Biochemist: The target is a Uma2 family endonuclease: MDTINDFTIKQRKYMPVFPKADGKPTIYIDGYPCEDDEPMAETDFHAEQIITLSDQLKRYFAINDLVYIGVDSFIYYSEGDITKCVVPDIYIVFGVDKYPLRRSFYTWAEGAAPVAVLSFFLIRQHIWIGIEKLHCI

The starting design is an 84-residue minibinder: QSLRERADAIAGRPPDGDEEALRLLVEGLQRLRDAARSGRDPRELRRAGEAQLERLAENIPMFREPVFQNLGRIQLDVIIESPQ

Computed backbone of the complex, before any changes:
């Protein structure tokens, strides 16, 4: 009989353990463009906000090796369909390795989706929760 | 039990960590966006959004951090100005 660590069970009541996703860190998949011709930010103000907030988020999550902060990069959420992508200003993924840095994020390869997708001003206006919510864009 | 069940339904279940706490913020903002897309008064939406952010900060330590207060404020502004 397998008695899992009682401390793990108790910790789940007060501070649940993040389950590691069942995929692998994936830097790049051939056939999925990693960039477009659009500028990263419309104005210097917009770019400064992205840099400031992403740096603050990376500092906040620095001690958690299973949180990835993505910045201005593609999220592909449907294998085989390069039109099923979004390019948020910032996104946050739990349960995946913090390193290596990805060129794009592939939800099926990582086994996880961003819990939050952030847009500034009028460029992108999507808020995502969970894997199921992301694949409904 | 009946009274506790009503309180739980009103207040919701407390989050079990940073991921679940962030999901609560995102879900709350999404409901505001849906209301904005259906034509609700922007002033009412701002008041509701600010009250929601205040309640989150009162009950969840994560949302007392400046970065998450800024995140919530910025996203509320986007929802009010451009709900599409």
């Amino acid at each position: 009989m397998d008695t899992i660590n009682d401390f793990t069970i108790k910790q789940r009541k007060y501070m649940p353990v993040f389950p590691k996703a069942d995929g692998k860190p994936t830097i790049y998949i051939d056939g999925y463009p990693c960039e477009d011709d659009e500028p990263m930010a419309e104005t210097d103000f917009h770019a400064e906000q992205i840099i400031t907030l992403s740096d603050q988020l990376k500092r906040y999550f620095a001690i958690n090796d299973l949180v990835y902060i993505g910045v201005d990069s593609f999220i592909y959420y449907s294998e085989g369909d390069i039109t099923k992508c979004v390019v948020p200003d910032i996104y946050i993924v739990f349960g995946v390795d913090k390193y290596p840095l990805r060129r794009s994020f592939y939800t099926w390869a990582e086994g996880a989706a961003p819990v939050a997708v952030l847009s500034f001003f009028l460029i992108r206006q999507h808020i995502w929760i969970g894997i199921e919510k992301l694949h409904c864009i | 039990q009946s009274l506790r069940e009503r309180a739980d339904a009103i207040a919701g279940r407390p989050p079990d960590g940073d991921e679940e706490a962030l999901r609560l913020l995102v879900e709350g903002l999404q409901r505001l966006r849906d209301a904005a897309r259906s034509g609700r008064d922007p002033r009412e939406l701002r008041r509701a959004g600010e009250a929601q952010l205040e309640r989150l900060a009162e009950n969840i330590p994560m949302f007392r951090e400046p970065v998450f207060q800024n995140l919530g404020r910025i996203q509320l502004d986007v929802i009010i100005e451009s709900p599409q």

Structural biologist: Nothing here is measured; every structure and every outcome is a computed prediction.

Biochemist: Would the binder mutations L22->Q and M62->L help or hurt the interaction?

Structural biologist: Hurt, badly, in the prediction. L22, on binder helix 2, lies against the target's I92, F94, V115 and A116, and loop residue M62 touches target Y60. The variant has no reliable pose. Polar glutamine probably suits that greasy patch poorly, though either mutation could be responsible. The starting design remains the baseline.

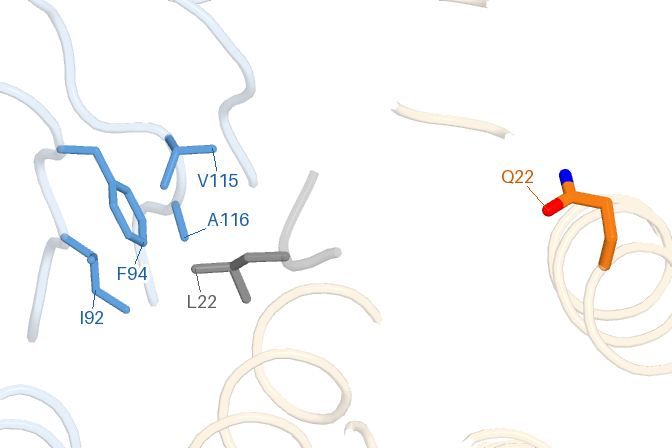
L22->Q laid onto the earlier pose, with the old side chain gray, the new one orange and target I92, F94, V115 and A116 blue. Here and below, any dashes link polar atoms that lie close in one sampled model; the discussion ignores those that don't recur across predictions.

Biochemist: So if I introduce E27->Q and M62->F, does binding go down?

Structural biologist: Yes, predicted binding drops steeply. E27, on helix 2, has no steady target contact, while M62 leans on target Y60. A rigid ring may fit there less easily than flexible methionine, but the variant cannot be placed well enough to tell.

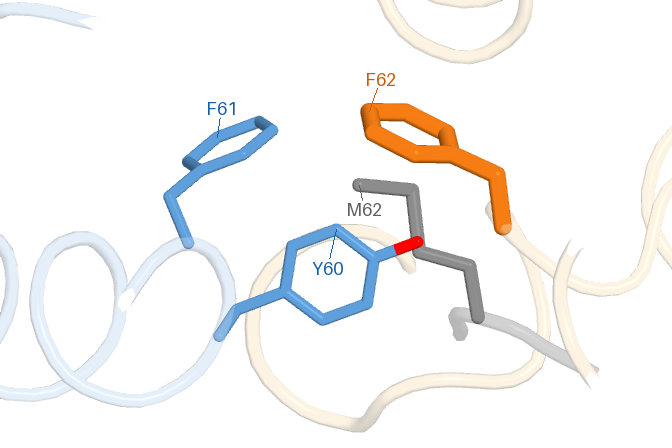
M62->F beside target Y60 and F61.

Biochemist: With V67->G and I74->V, would the binder hold on more firmly?

Structural biologist: No, far less firmly, as modelled, with no dependable pose. Both sit on helix 4, where V67 meets target Q56 and L57 and I74 has no consistent partner. Glycine removes the contacting side chain and tends to loosen helices, a plausible double cost.

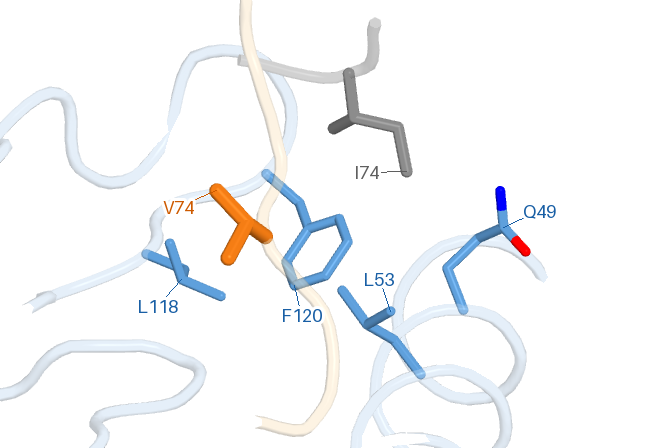
I74->V laid onto the earlier pose, near target Q49, L53, L118 and F120.

Biochemist: Describe how the variant with E19->G and E27->I binds compared with the baseline.

Structural biologist: It is predicted to bind much more weakly. E19 rests against target F94, while E27 makes no lasting contact. Glycine could forfeit that packing and destabilize helix 2, although there is no trustworthy pose to confirm it.

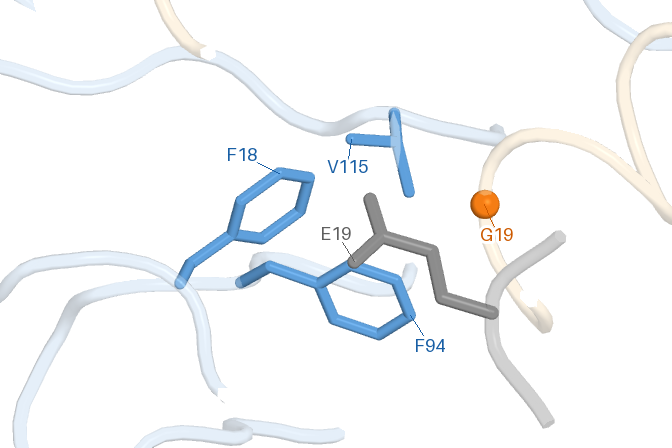
E19->G near target F18, F94 and V115.

Biochemist: Would L24->I, G39->Q, M62->I and V78->I help or hurt?

Structural biologist: Hurt, by the prediction. On helix 4, position 78 loses target F121, while I62 still touches Y60. Positions 24, in helix 2, and 39, in a loop, make no steady contact either way. The binder shifts, and L22 loses target I92 and A116, so thinner hydrophobic packing may be the cause.

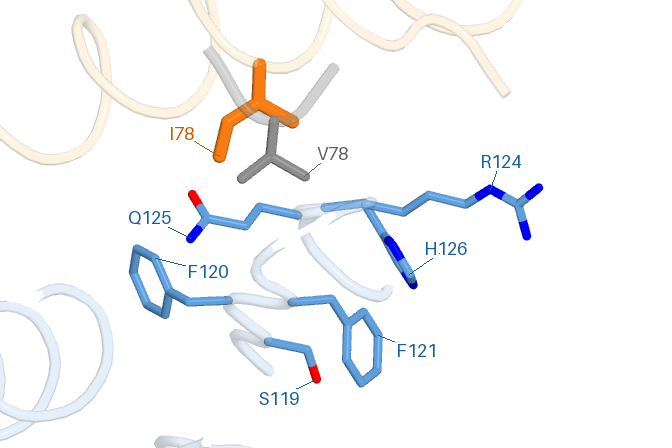
V78->I near target F120, F121 and R124.

Biochemist: If I introduce E19->K and R23->A, does binding go down?

Structural biologist: No, predicted binding holds about steady. On helix 2, K19 keeps target F94 and adds F18 and V115, while A23 gives up arginine's contact with V115. Gains and losses may cancel, and side-chain length may matter more than charge at 19. The starting design is still the baseline.

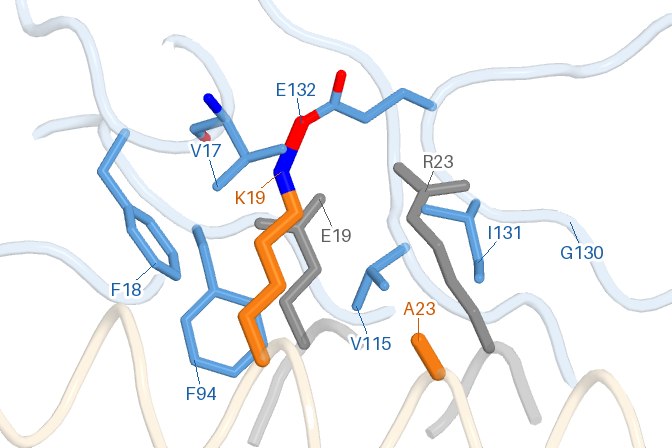
E19->K and R23->A near target F18, F94 and V115.

Biochemist: Would G17->N, R33->A, Q75->F and P83->V give a firmer hold?

Structural biologist: Yes, the computed hold is firmer. Q75, on helix 4, has no steady partner, but F75 settles against target V117 and L118, and V67 gains target Y60 as the pose shifts. The other mutated positions make no regular contact. Burying a ring against aliphatic side chains is the likeliest benefit, though it isn't isolated here. All four mutations enter the baseline.

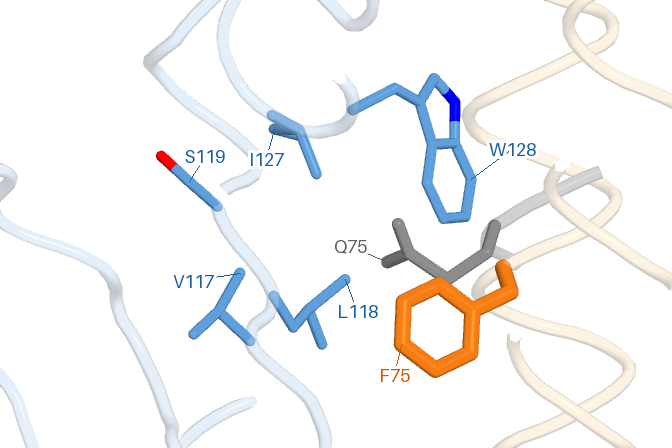
Q75->F near target V117, L118 and W128.

Biochemist: How does the variant with V26->F and E65->T compare with that new baseline?

Structural biologist: It is expected to bind more weakly. On helix 2, F26 keeps valine's contact with target A116 and adds I129, but loop residue 65 goes from lying against target Y60 to grazing it. Threonine may be too short, or phenylalanine too bulky.

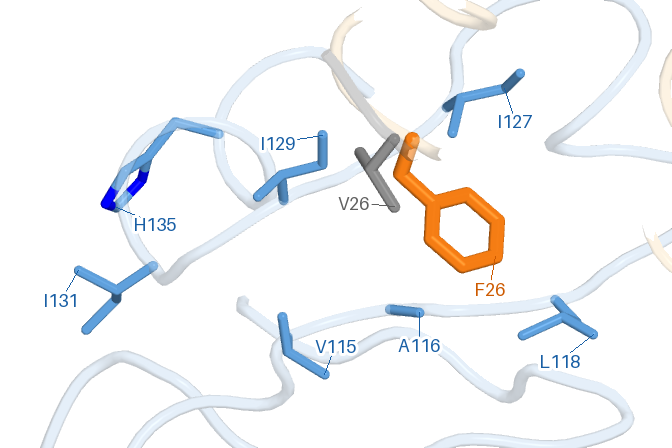
V26->F near target A116, L118 and I129.

Biochemist: Would D18->E and L29->M help or hurt?

Structural biologist: Help, according to the prediction. Both are on helix 2. E18 touches target F61 and F94 just as aspartate does, and position 29 has no steady contact before or after. The pose shifts and E19 gains target V115, but the contacts don't really explain the improvement. Both mutations carry forward.

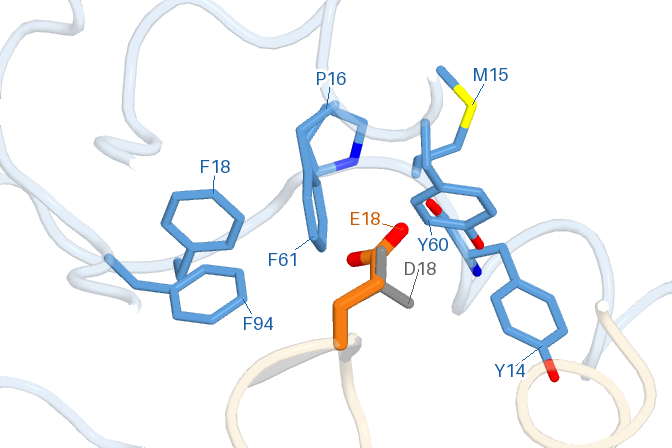
D18->E near target Y60, F61 and F94, with the old binder laid onto the new pose.

Biochemist: So if I add F68->W and V78->Y, does binding go down?

Structural biologist: Yes, modelled binding falls sharply. On helix 4, W68 retains target L57, Y60 and F61. Y78 keeps target F120 and hydrogen-bonds to H46, but loses I123 and I127. The binder shifts, pulling L22 off target I92 and V115. The larger rings may pry apart more packing than a hydrogen bond repays.

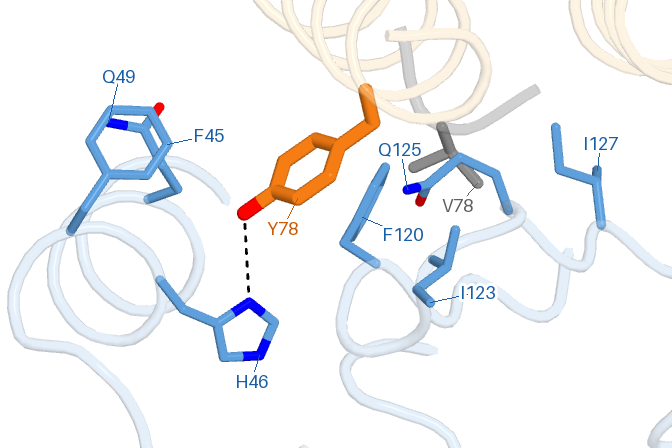
V78->Y near target H46, F120, I123 and I127.

Biochemist: With L22->A, L25->Q, M29->F and I74->L, would the binder grip more firmly?

Structural biologist: No, the predicted grip is far weaker, and no credible pose emerges. In the baseline, L22 contacts target I92, F94 and V115, and I74 contacts L53 and L118; binder positions 25 and 29 have no steady partners. Alanine probably leaves the first patch underfilled, though any of the four mutations could contribute.

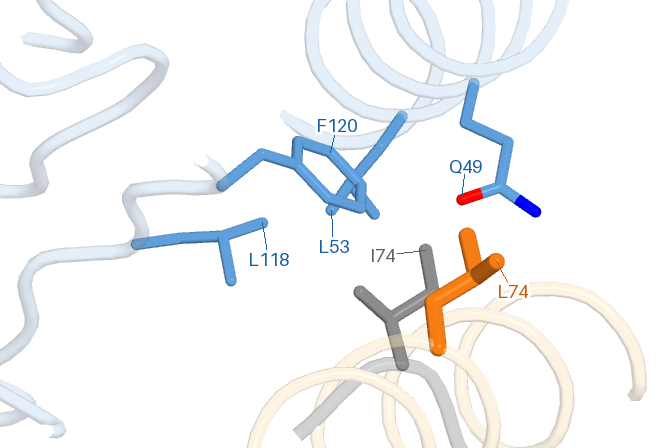
I74->L laid onto the earlier pose, near target Q49, L53, L118 and F120.

Biochemist: Describe binding with D16->L, L22->Q, N59->R and N70->L.

Structural biologist: It is computed to be much weaker than the baseline's, with the pose uncertain. Loop residue D16 only brushes target K13, and N59, on helix 3, lacks a steady contact. But N70, on helix 4, hydrogen-bonds to target Q56, which a leucine side chain cannot do. That and the polar residue at 22 are the likely costs.

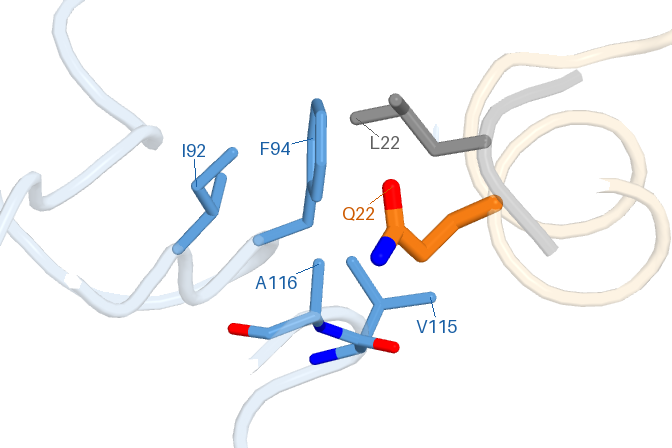
L22->Q laid onto the earlier pose, near target I92, F94, V115 and A116.

Biochemist: Would D16->F and V78->A help or hurt?

Structural biologist: They are predicted to help. Position 16 trades a glancing contact with target K13 for equally light ones with M15 and V17. A78 keeps target F120 and I123 but loses I127. As the pose shifts, binder M29, A33 and F75 all gain target W128. A smaller residue at 78 may let both helices settle around that tryptophan, though this round cannot separate the two mutations. Both join the baseline.

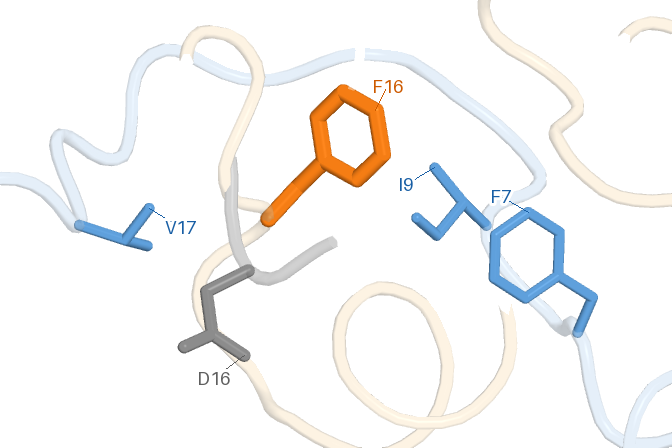
D16->F near target F7, I9 and V17, with the old binder laid onto the new pose.

Biochemist: If I introduce A11->V, F75->I, I79->W and V83->R, does binding go down?

Structural biologist: Yes, a long way in the prediction. F75 nestles among target V117, L118, I123 and W128, whereas I75 only skims I127. Position 79 stays marginal, 83 loses a faint touch on target H126, and 11, on helix 1, has no steady contact. Binder M29 and A33 also lose W128, suggesting that the cluster depends on the ring at 75.

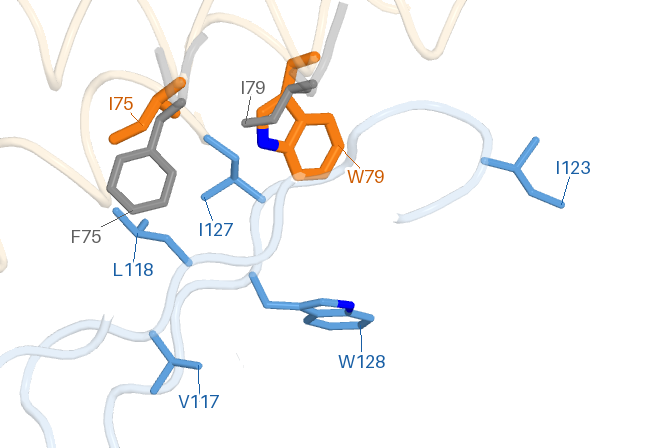
F75->I and I79->W near target L118, I123, I127 and W128.

Biochemist: Would the binder hold more firmly with E18->Y and V26->W?

Structural biologist: No, much less firmly, as modelled. Y18 touches target F18, Y60, F61 and F94 but lacks glutamate's hydrogen bond to Y60. Position 26 leaves target A116 and W128 for G130 and I131. The added bulk seems to displace helix 2, since E19 and L22 both lose target F94.

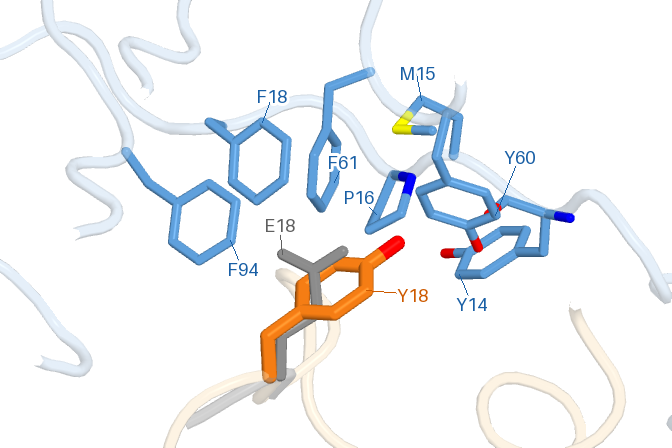
E18->Y near target F18, Y60, F61 and F94, with the old binder laid onto the new pose.

Biochemist: How does the variant with R6->L and F75->Q bind compared with the baseline?

Structural biologist: Far more weakly, the prediction says. Position 6, on helix 1, makes no steady contact either way. Glutamine at 75 merely grazes target L118, I127 and W128, in place of the ring's close packing, and binder M29 loses W128. This again suggests that the site needs a large hydrophobic group.

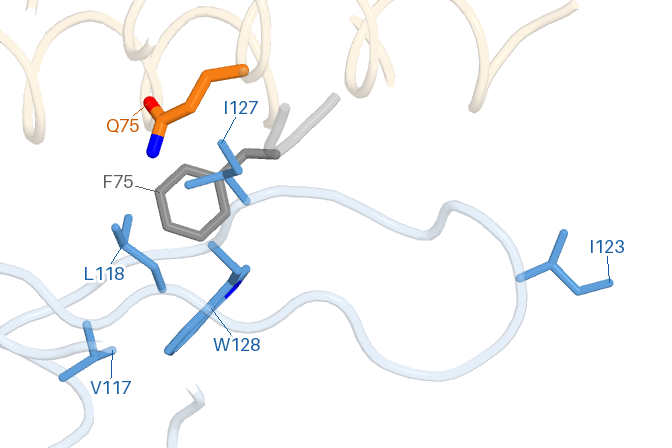
F75->Q near target V117, L118, I123 and W128.

Biochemist: Would F16->H and A33->E help or hurt?

Structural biologist: They are expected to hurt. Position 16 loses its light contacts. On helix 2, A33 lies against target W128, whereas E33 only brushes I127 and I129, and binder M29 loses W128 too. A longer, charged side chain probably fits poorly against that ring.

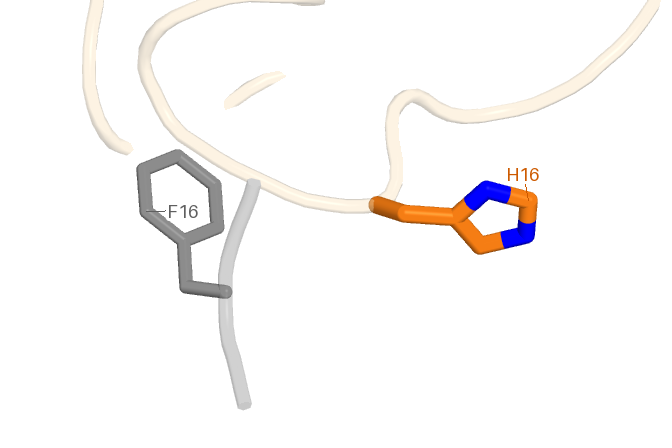
F16->H with the old binder laid onto the new pose and no target residue close enough to draw.

Biochemist: And if I introduce F75->D and E81->M, does binding go down?

Structural biologist: Yes, predicted binding drops heavily, and the binder adopts a different pose. D75 touches target I131 instead of V117, L118, I123 and W128. Further along helix 4, position 81 loses a slight contact with target H46. Burying a carboxylate among hydrophobic residues is costly, which may drive the rearrangement.

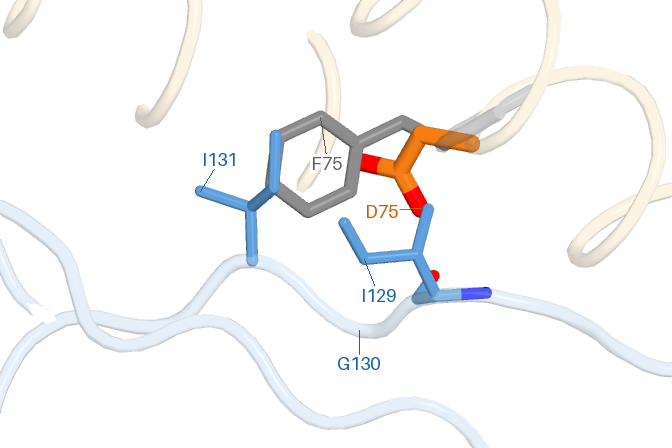
F75->D near target I129, G130 and I131, with the old binder laid onto the new pose.

Biochemist: Which design comes out best overall?

Structural biologist: The one carrying D16->F, G17->N, D18->E, L29->M, R33->A, Q75->F, V78->A and P83->V. It is predicted to bind far better than the start, with a confidently modelled interface. Its sequence is: QSLRERADAIAGRPPFNEEEALRLLVEGMQRLADAARSGRDPRELRRAGEAQLERLAENIPMFREPVFQNLGRIFLDAIIESVQ

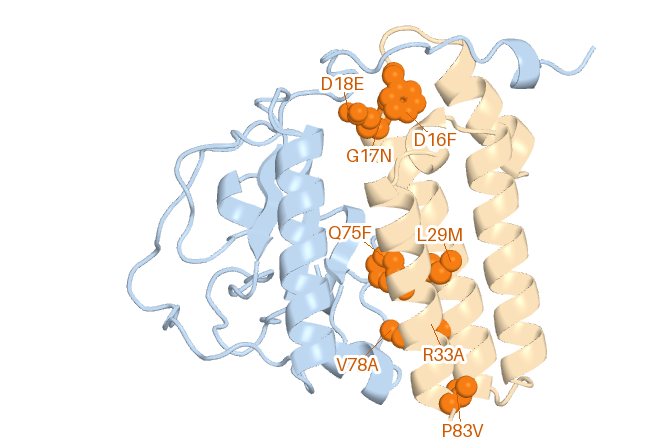
The final complex, with the target pale blue, the binder pale orange and side chains that differ from the start as orange spheres.

Biochemist: So what does this target want from a binder?

Structural biologist: The predictions favor a largely hydrophobic face built from helices 2 and 4, although the mutations come in groups, so individual preferences are inferred. On helix 2, leucine at 22 covers target I92, F94 and V115, with a long side chain of either charge at 19 beside it. Binder V26, M29 and a small A33 gather around target W128.

On helix 4, phenylalanine at 75 joins that cluster and reaches target V117, L118 and I123. Binder V67 and F68 cover the target helix around L57 and Y60, I74 meets target L53 and L118, and alanine at 78 fits against target F120 and I123. Hydrogen bonds run from binder E18, N70 and R37 to the target's Y60, Q56 and H126 backbone, respectively.

The predictions disfavor designs that shrink 22 or 75 or make them polar, put glycine at 19 or 67, place glutamate at 33, or crowd 26 or 78 with aromatic rings. A new contact seems to be worth little here if it costs the packing already in place.